# An antibody Fv against bacterial chorismate mutase

Target, chorismate mutase: MKIEDLRIEIDAIDDELLRLLNRRAQLAIEVGTLKLAAGLPLYDPDREQRILTRLCHTNTGPLDHQAITKLFERIIQEARRIESHAAEVAGATVIREV

Starting Fv, with VH and VL each numbered sequentially: VH: EVQLVESGGGLIQPGGSLRLSCVVSGFTISKSKISWIRQAPGKGLEWVSVIFGTGSSEYADSVKGRFTISRDSSQNTLYLQMNSLRAEDTAVYYCARDKAGLNAWGQGTLVTVSS VL: DIQMTQSPSPLSASVGDRVTITCQASQDIWPFLNWYQQKPGKAPKLLIHDAKTLQAGVPSRFSGSGSGTDFTFTISSLQPEDIATYYCQQDWRNPLTFGGGTKVEIK

Here is the predicted structure of the unmutated complex.
Amino acid sequence: MKIEDLRIEIDAIDDELLRLLNRRAQLAIEVGTLKLAAGLPLYDPDREQRILTRLCHTNTGPLDHQAITKLFERIIQEARRIESHAAEVAGATVIREV
Amino acid sequence: EVQLVESGGGLIQPGGSLRLSCVVSGFTISKSKISWIRQAPGKGLEWVSVIFGTGSSEYADSVKGRFTISRDSSQNTLYLQMNSLRAEDTAVYYCARDKAGLNAWGQGTLVTVSS
Amino acid sequence: DIQMTQSPSPLSASVGDRVTITCQASQDIWPFLNWYQQKPGKAPKLLIHDAKTLQAGVPSRFSGSGSGTDFTFTISSLQPEDIATYYCQQDWRNPLTFGGGTKVEIK
Repeated sequence: MKIEDLRIEIDAIDDELLRLLNRRAQLAIEVGTLKLAAGLPLYDPDREQRILTRLCHTNTGPLDHQAITKLFERIIQEARRIESHAAEVAGATVIREV
Repeated sequence: EVQLVESGGGLIQPGGSLRLSCVVSGFTISKSKISWIRQAPGKGLEWVSVIFGTGSSEYADSVKGRFTISRDSSQNTLYLQMNSLRAEDTAVYYCARDKAGLNAWGQGTLVTVSS
Repeated sequence: DIQMTQSPSPLSASVGDRVTITCQASQDIWPFLNWYQQKPGKAPKLLIHDAKTLQAGVPSRFSGSGSGTDFTFTISSLQPEDIATYYCQQDWRNPLTFGGGTKVEIK
């Protein structure tokens, strides 16, 4: 198998990763909207820790727990930023619905 | 029940080779992260090598280029091929499943490297 | 590589005593710190993973705590069957590394 063949496979994986990350982001927006409607806090550090611990415990691949933690902390951080922005826009819209 | 059983240890001269086996039962080796851990007589624990569920592997610096971890999924068996053995490789060798810690261990097999 | 420093070693205590073993990592590894018990002639046994989570079937007198670089393993009331060597191990980054061990003996 040539390096070019592996790179083609990596490119296809990266396309799928991007699609999954955007799907995850969309779900984070939907969760944030539901939390706002329910009066719940958006930031949930216990949930975030449970996500990281679960991923590390199910991991059988070559990424170590440091790598998984760093990657998913960033994913969660960006999702939280998107969730917060969506909640701010929803709050402004609620005033117009009166 | 999860079980791991090591074999293949023995007395070997420096520069010699041995192949250790670890037969597992109660789980599927091809989807598991499994390590070799060694313990020199009267000493502490040292990580040697790991094979991942993906089939890739990593090695401690002290054994890189000399030891090779591999598996045969059809026989649920893990191997450690040890070449160019040195006196400091003398130890009990354990295989251990790594899932939220090294949560299942074999009983170990003794490798003695002595002239 | 992450160095693990374990103390005390050795440790002598009486039956019923509270036993405390500490483990310090050369960098932040929280919560990926495991504790193992090894009895003479036996393989190590995982007691605690993720700093404080007991394995199924492990007696409740065993506990773990800590964060960052500093971790503690406690036996609340030492029993004769707890005579063993105890190891901490970081599970944060390869290569996996162990503390030097603490041999616990009865006075």

All structures and binding changes here were predicted by computation, and none was measured.

## The target's loop and neighboring H57

The first candidate combined G to S at VH position 53, L to V at VL position 33 and R to T at VL position 93. It was probably a stronger binder than the starting design. VH S53 kept glycine's backbone hydrogen bond to target T60 and added close contact and further hydrogen bonds with that residue. VL R93 had only rested against target Q66, whereas threonine also hydrogen-bonded to it and to target D64. VL position 33 made no lasting contact before or after. Small hydroxyl groups plausibly suited this polar surface, though no single replacement could be credited. All three were carried forward in the parent, the best design so far.

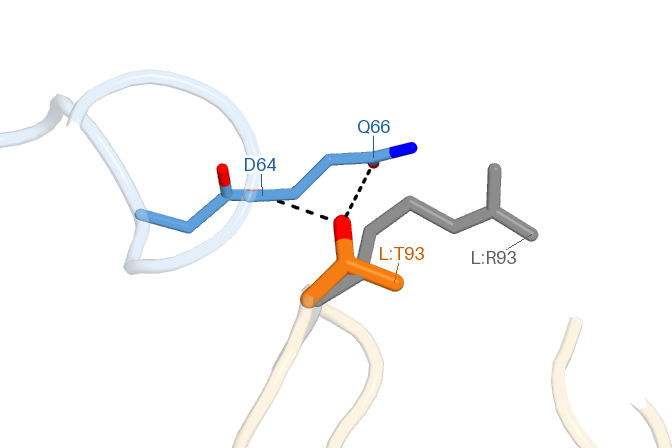
R to T at VL position 93 near target D64 and Q66, with the old side chain gray, the new one orange and target residues blue. The close-ups each come from a single predicted structure, whose polar contacts are dashed; a bond that most other predictions lack is treated as absent in the text.

With A to S at VH position 100, predicted affinity was neither gained nor lost. Both side chains lay against target H57, and the added hydroxyl found no hydrogen-bond partner on the target. The parent kept alanine.

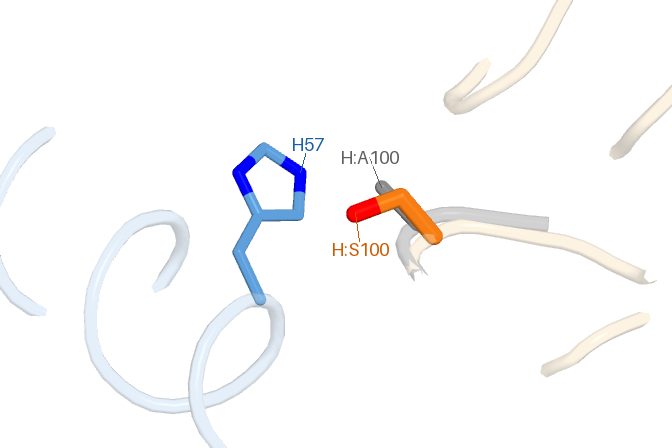
A to S at VH position 100, beside target H57.

The predicted effect of F to W at VH position 52 was a large reduction in binding. Phenylalanine had covered target T60, G61 and P62, where glycine and proline offer a ring a close approach. The candidate could not be placed reliably on the target. The larger indole may not have fitted, and phenylalanine stayed.

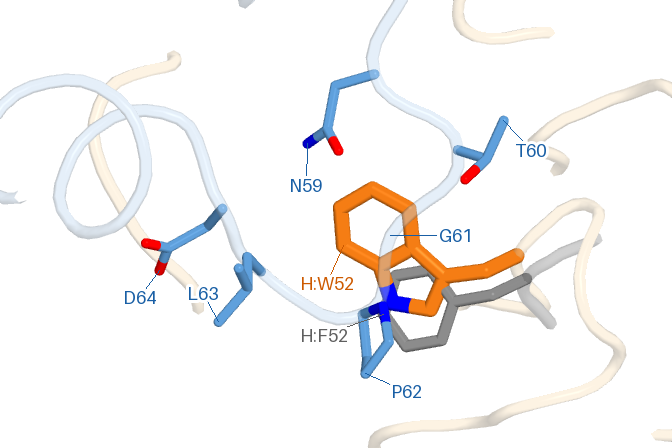
F to W at VH position 52, with target residues N59 to D64.

## Around target H65, T60 and Q49

In modelled binding, F to S at VL position 32 was neither a gain nor a loss. The ring's contacts with target C56 and H65 gave way to a hydrogen bond to H65. VL D91 also settled against that histidine, while VL T93 lost its hydrogen bond to target Q66. These changes apparently balanced, and the parent was retained.

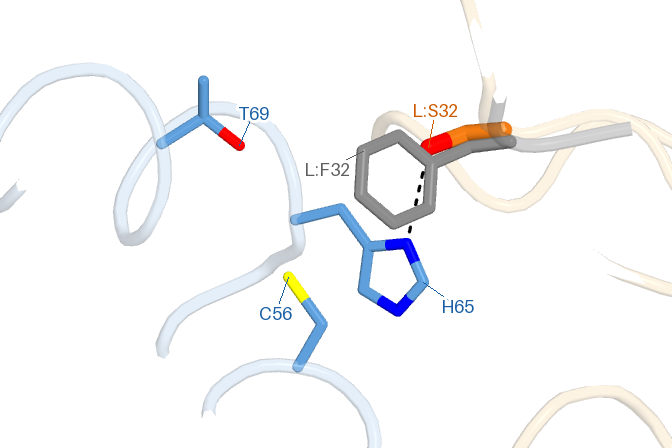
F to S at VL position 32, near target C56, H65 and T69.

The next candidate carried three VL replacements: Q to F at position 27, D to N at position 50 and D to E at position 91. It was probably a far weaker binder than the parent. VL Q27 had only grazed target Q66, but VL D50 had hydrogen-bonded to target H57, and VL D91 had formed a backbone hydrogen bond with target H65. No dependable complex emerged, so the cause remained open and the set was dropped.

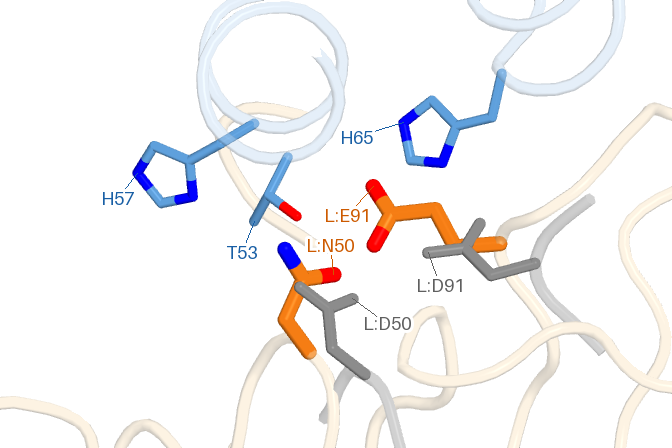
D to N at VL position 50 and D to E at VL position 91, near target T53, H57 and H65.

As a result of S to T at VH position 53, predicted affinity was lost. Threonine still touched and hydrogen-bonded to target T60, but the bonds to that residue's backbone disappeared. VH K33 and VH F52 also lost contact with T60. The extra methyl group probably kept the two loops from seating closely, so serine remained.

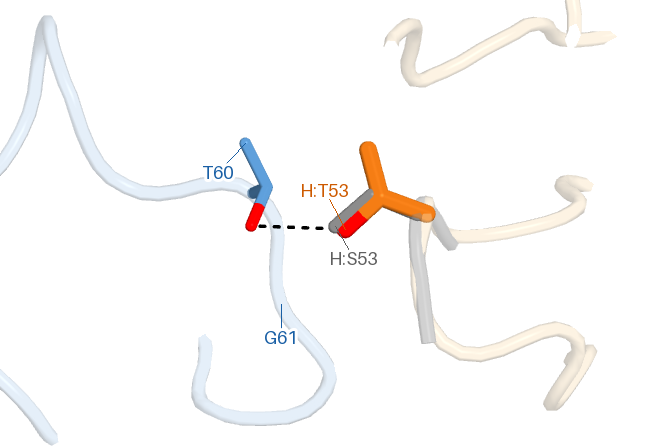
S to T at VH position 53, beside target T60 and G61.

The computed effect of P to I at VL position 31 was an improvement in binding. Proline had brushed target Q49, and isoleucine lightly reached target T53 as well. Next door, VL W30 gained contact with target L52. Removing proline's backbone constraint may have let the tryptophan lie better along this helix. This candidate became the parent.

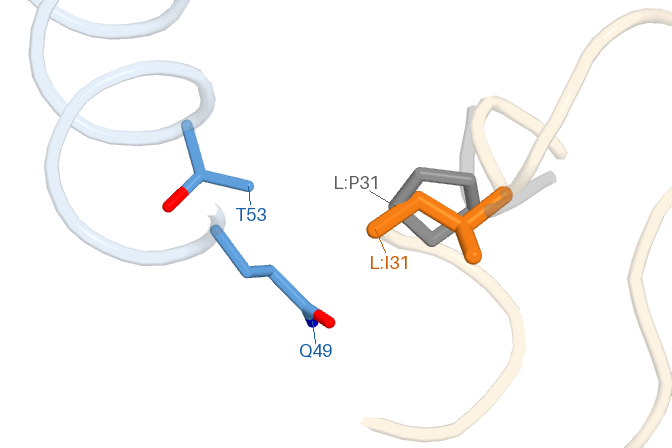
P to I at VL position 31, near target Q49 and T53.

## CDR-H2 and the VL loops

Together, F to A at VH position 52, F to Y at VL position 32 and D to S at VL position 50 were a predicted step backward. VL Y32 preserved the contacts with target C56 and H65, and VL S50 still hydrogen-bonded to target H57. VH A52 reached target G61 and P62 but no longer T60. Losing that ring was a plausible cause, although the other replacements could have contributed. None was kept.

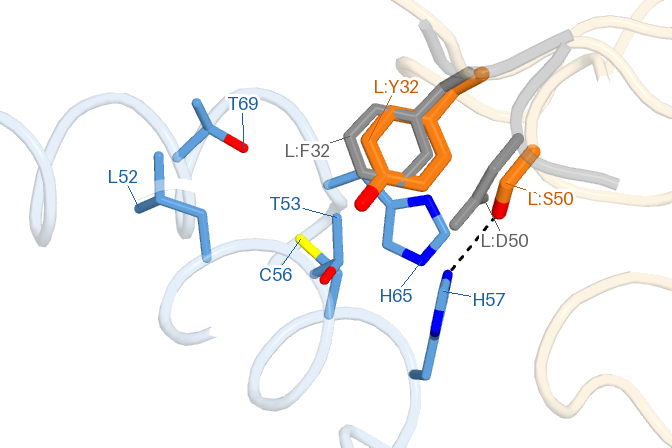
F to Y at VL position 32 and D to S at VL position 50, with target residues including C56, H57 and H65.

A candidate with T to I at VH position 54, E to Y at VH position 58 and N to Y at VL position 94 probably bound far more weakly than the parent. The original residues had only skimmed the target's loop: VH T54 at G61 and P62, VH E58 at P62, and VL N94 at D64. Bulkier, less polar side chains may have crowded this rim, but no trustworthy binding arrangement was found to show it. The parent stood.

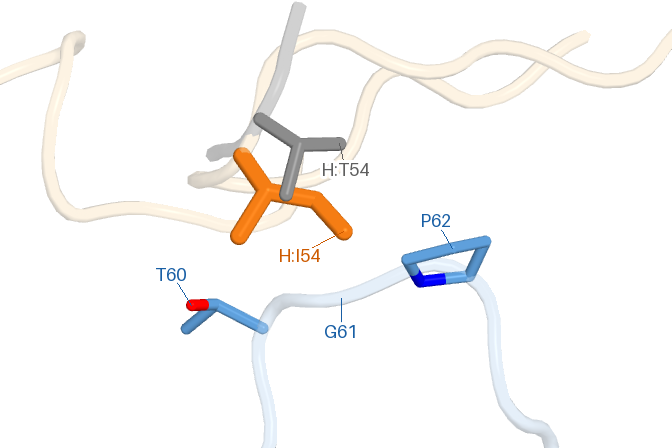
T to I at VH position 54 near target T60, G61 and P62, with the candidate laid onto the parent's pose.

With D to T at VL position 91, expected affinity neither rose nor fell. The backbone hydrogen bond with target H65 persisted, and threonine added another to the same histidine without evident benefit. A negative charge therefore seemed dispensable here, though the parent kept aspartate.

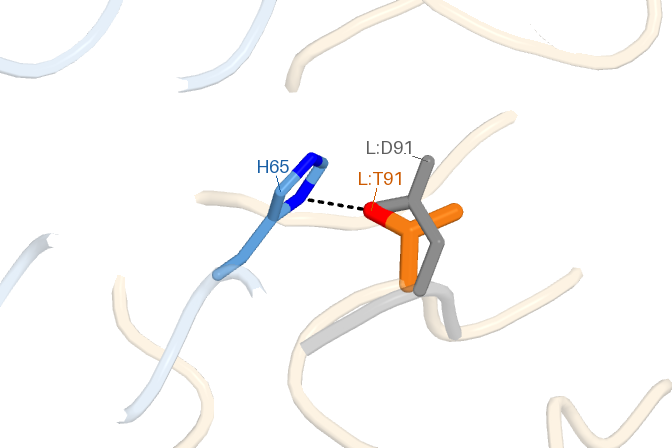
D to T at VL position 91, beside target H65.

## CDR-H3 and the edges of the target's loop

The effect of D to E at VH position 98 was a predicted improvement in binding. Aspartate had made no lasting target contact, while glutamate, one methylene longer, just reached target H65. VL D91 gained contact with H65, and VL T93 lost its hydrogen bond to target Q66. A closer fit around the histidine may have helped, but these modest shifts did not fully explain the gain. The replacement was carried forward.

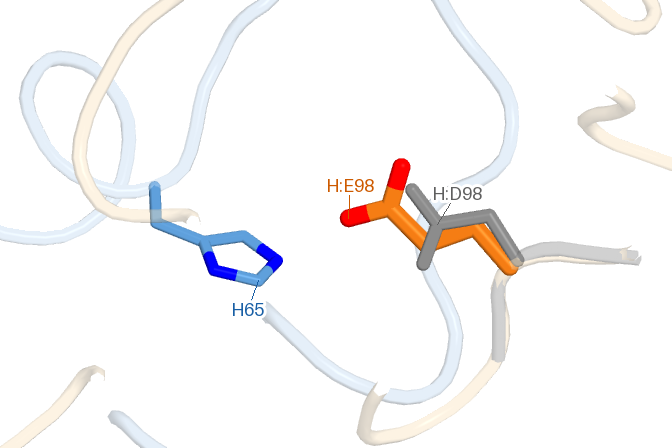
D to E at VH position 98, near target H65.

In predicted binding, K to G at VH position 99 was neither better nor worse than the parent. Both residues only brushed target H57, suggesting that lysine's long, charged side chain contributed little. It was left in place.

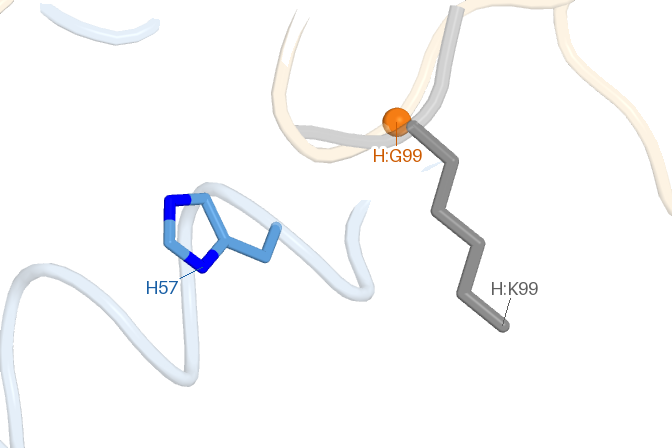
K to G at VH position 99, near target H57.

Another candidate joined three VH replacements: S to N at position 53, S to T at position 57 and E to L at position 98. It was probably the weaker binder. VH N53 kept most of serine's interactions with target T60 but shifted a hydrogen bond from that residue's backbone to G61's. VH K33 gained one to the backbone of target N59, and VH position 57 stayed out of contact. VH L98 no longer reached target H65, and VL D91 stopped resting against it. Loosening around H65 would fit the previous result at VH position 98, but was not isolated here. The set was discarded.

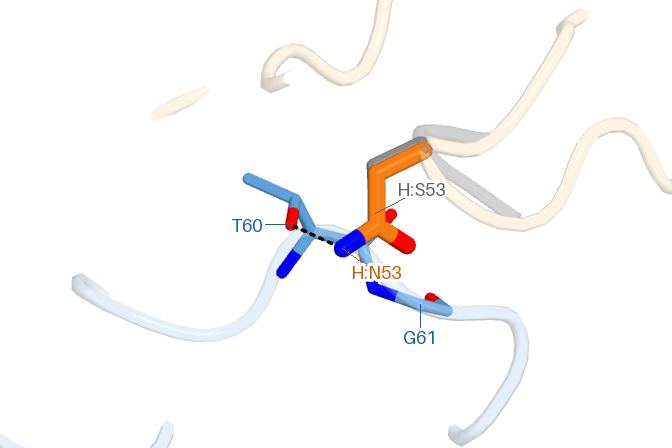
S to N at VH position 53, beside target T60 and G61.

After T to S at VL position 93, modelled affinity was essentially unchanged. Serine kept the hydrogen bond to target D64 and restored one to Q66, while VL N94 regained a backbone hydrogen bond with D64. Extra hydrogen bonds can bring little when they merely replace bonds to water. Threonine stayed.

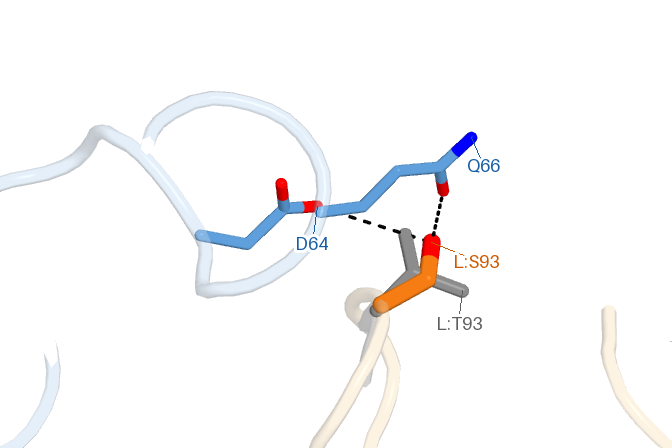
T to S at VL position 93, beside target D64 and Q66.

The computed effect of S to G at VH position 32 was neutral. Either residue only grazed target T60, so the hydroxyl seemed to matter little, and the parent was retained.

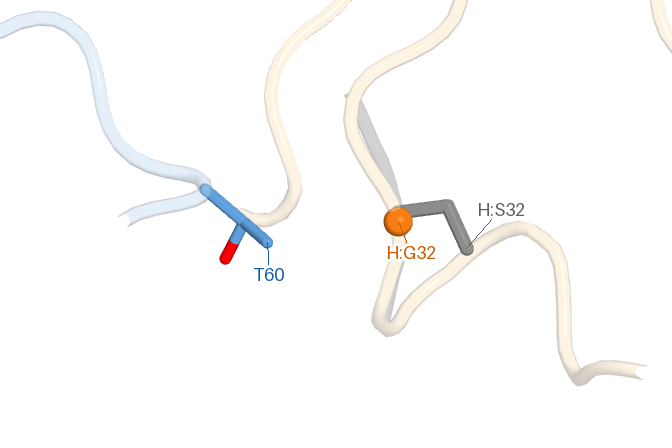
S to G at VH position 32, near target T60.

## The whole interface

The best design carried VH S53, VH E98, VL I31, VL V33 and VL T93. It was predicted to bind far better than the start, with moderate confidence in its interface.

Final Fv: VH: EVQLVESGGGLIQPGGSLRLSCVVSGFTISKSKISWIRQAPGKGLEWVSVIFSTGSSEYADSVKGRFTISRDSSQNTLYLQMNSLRAEDTAVYYCAREKAGLNAWGQGTLVTVSS VL: DIQMTQSPSPLSASVGDRVTITCQASQDIWIFVNWYQQKPGKAPKLLIHDAKTLQAGVPSRFSGSGSGTDFTFTISSLQPEDIATYYCQQDWTNPLTFGGGTKVEIK

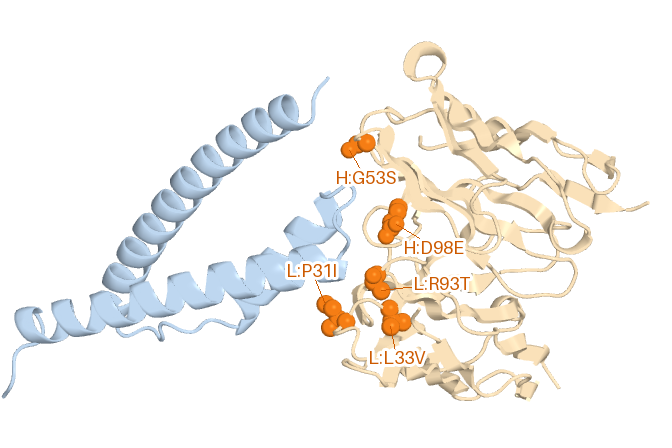
The final complex, with the target pale blue, the binder pale orange and side chains that differ from the start as orange spheres.

At the target's T60 to P62 loop, the predictions favored phenylalanine at VH position 52 and a small, unbranched serine at VH position 53, with VH K33 alongside. Target H57 was met by a small residue at VH position 100 and a hydrogen-bonding one at VL position 50.

Target H65 gathered VL F32, VL D91 and VL W92, whose backbone bonded to H65 and Q66. Glutamate was preferred to aspartate nearby at VH position 98, while VL positions 32 and 91 tolerated small polar alternatives. Either threonine or serine at VL position 93 suited target D64. VL W30 covered target Q49, L52, T53 and T69, and isoleucine was favored over proline beside it. Neither tryptophan was itself replaced.

The predictions argued against tryptophan at VH position 52, branching at VH position 53 and, less certainly, adding bulk at several rim positions together. Additional hydrogen bonds alone did not reliably improve predicted binding.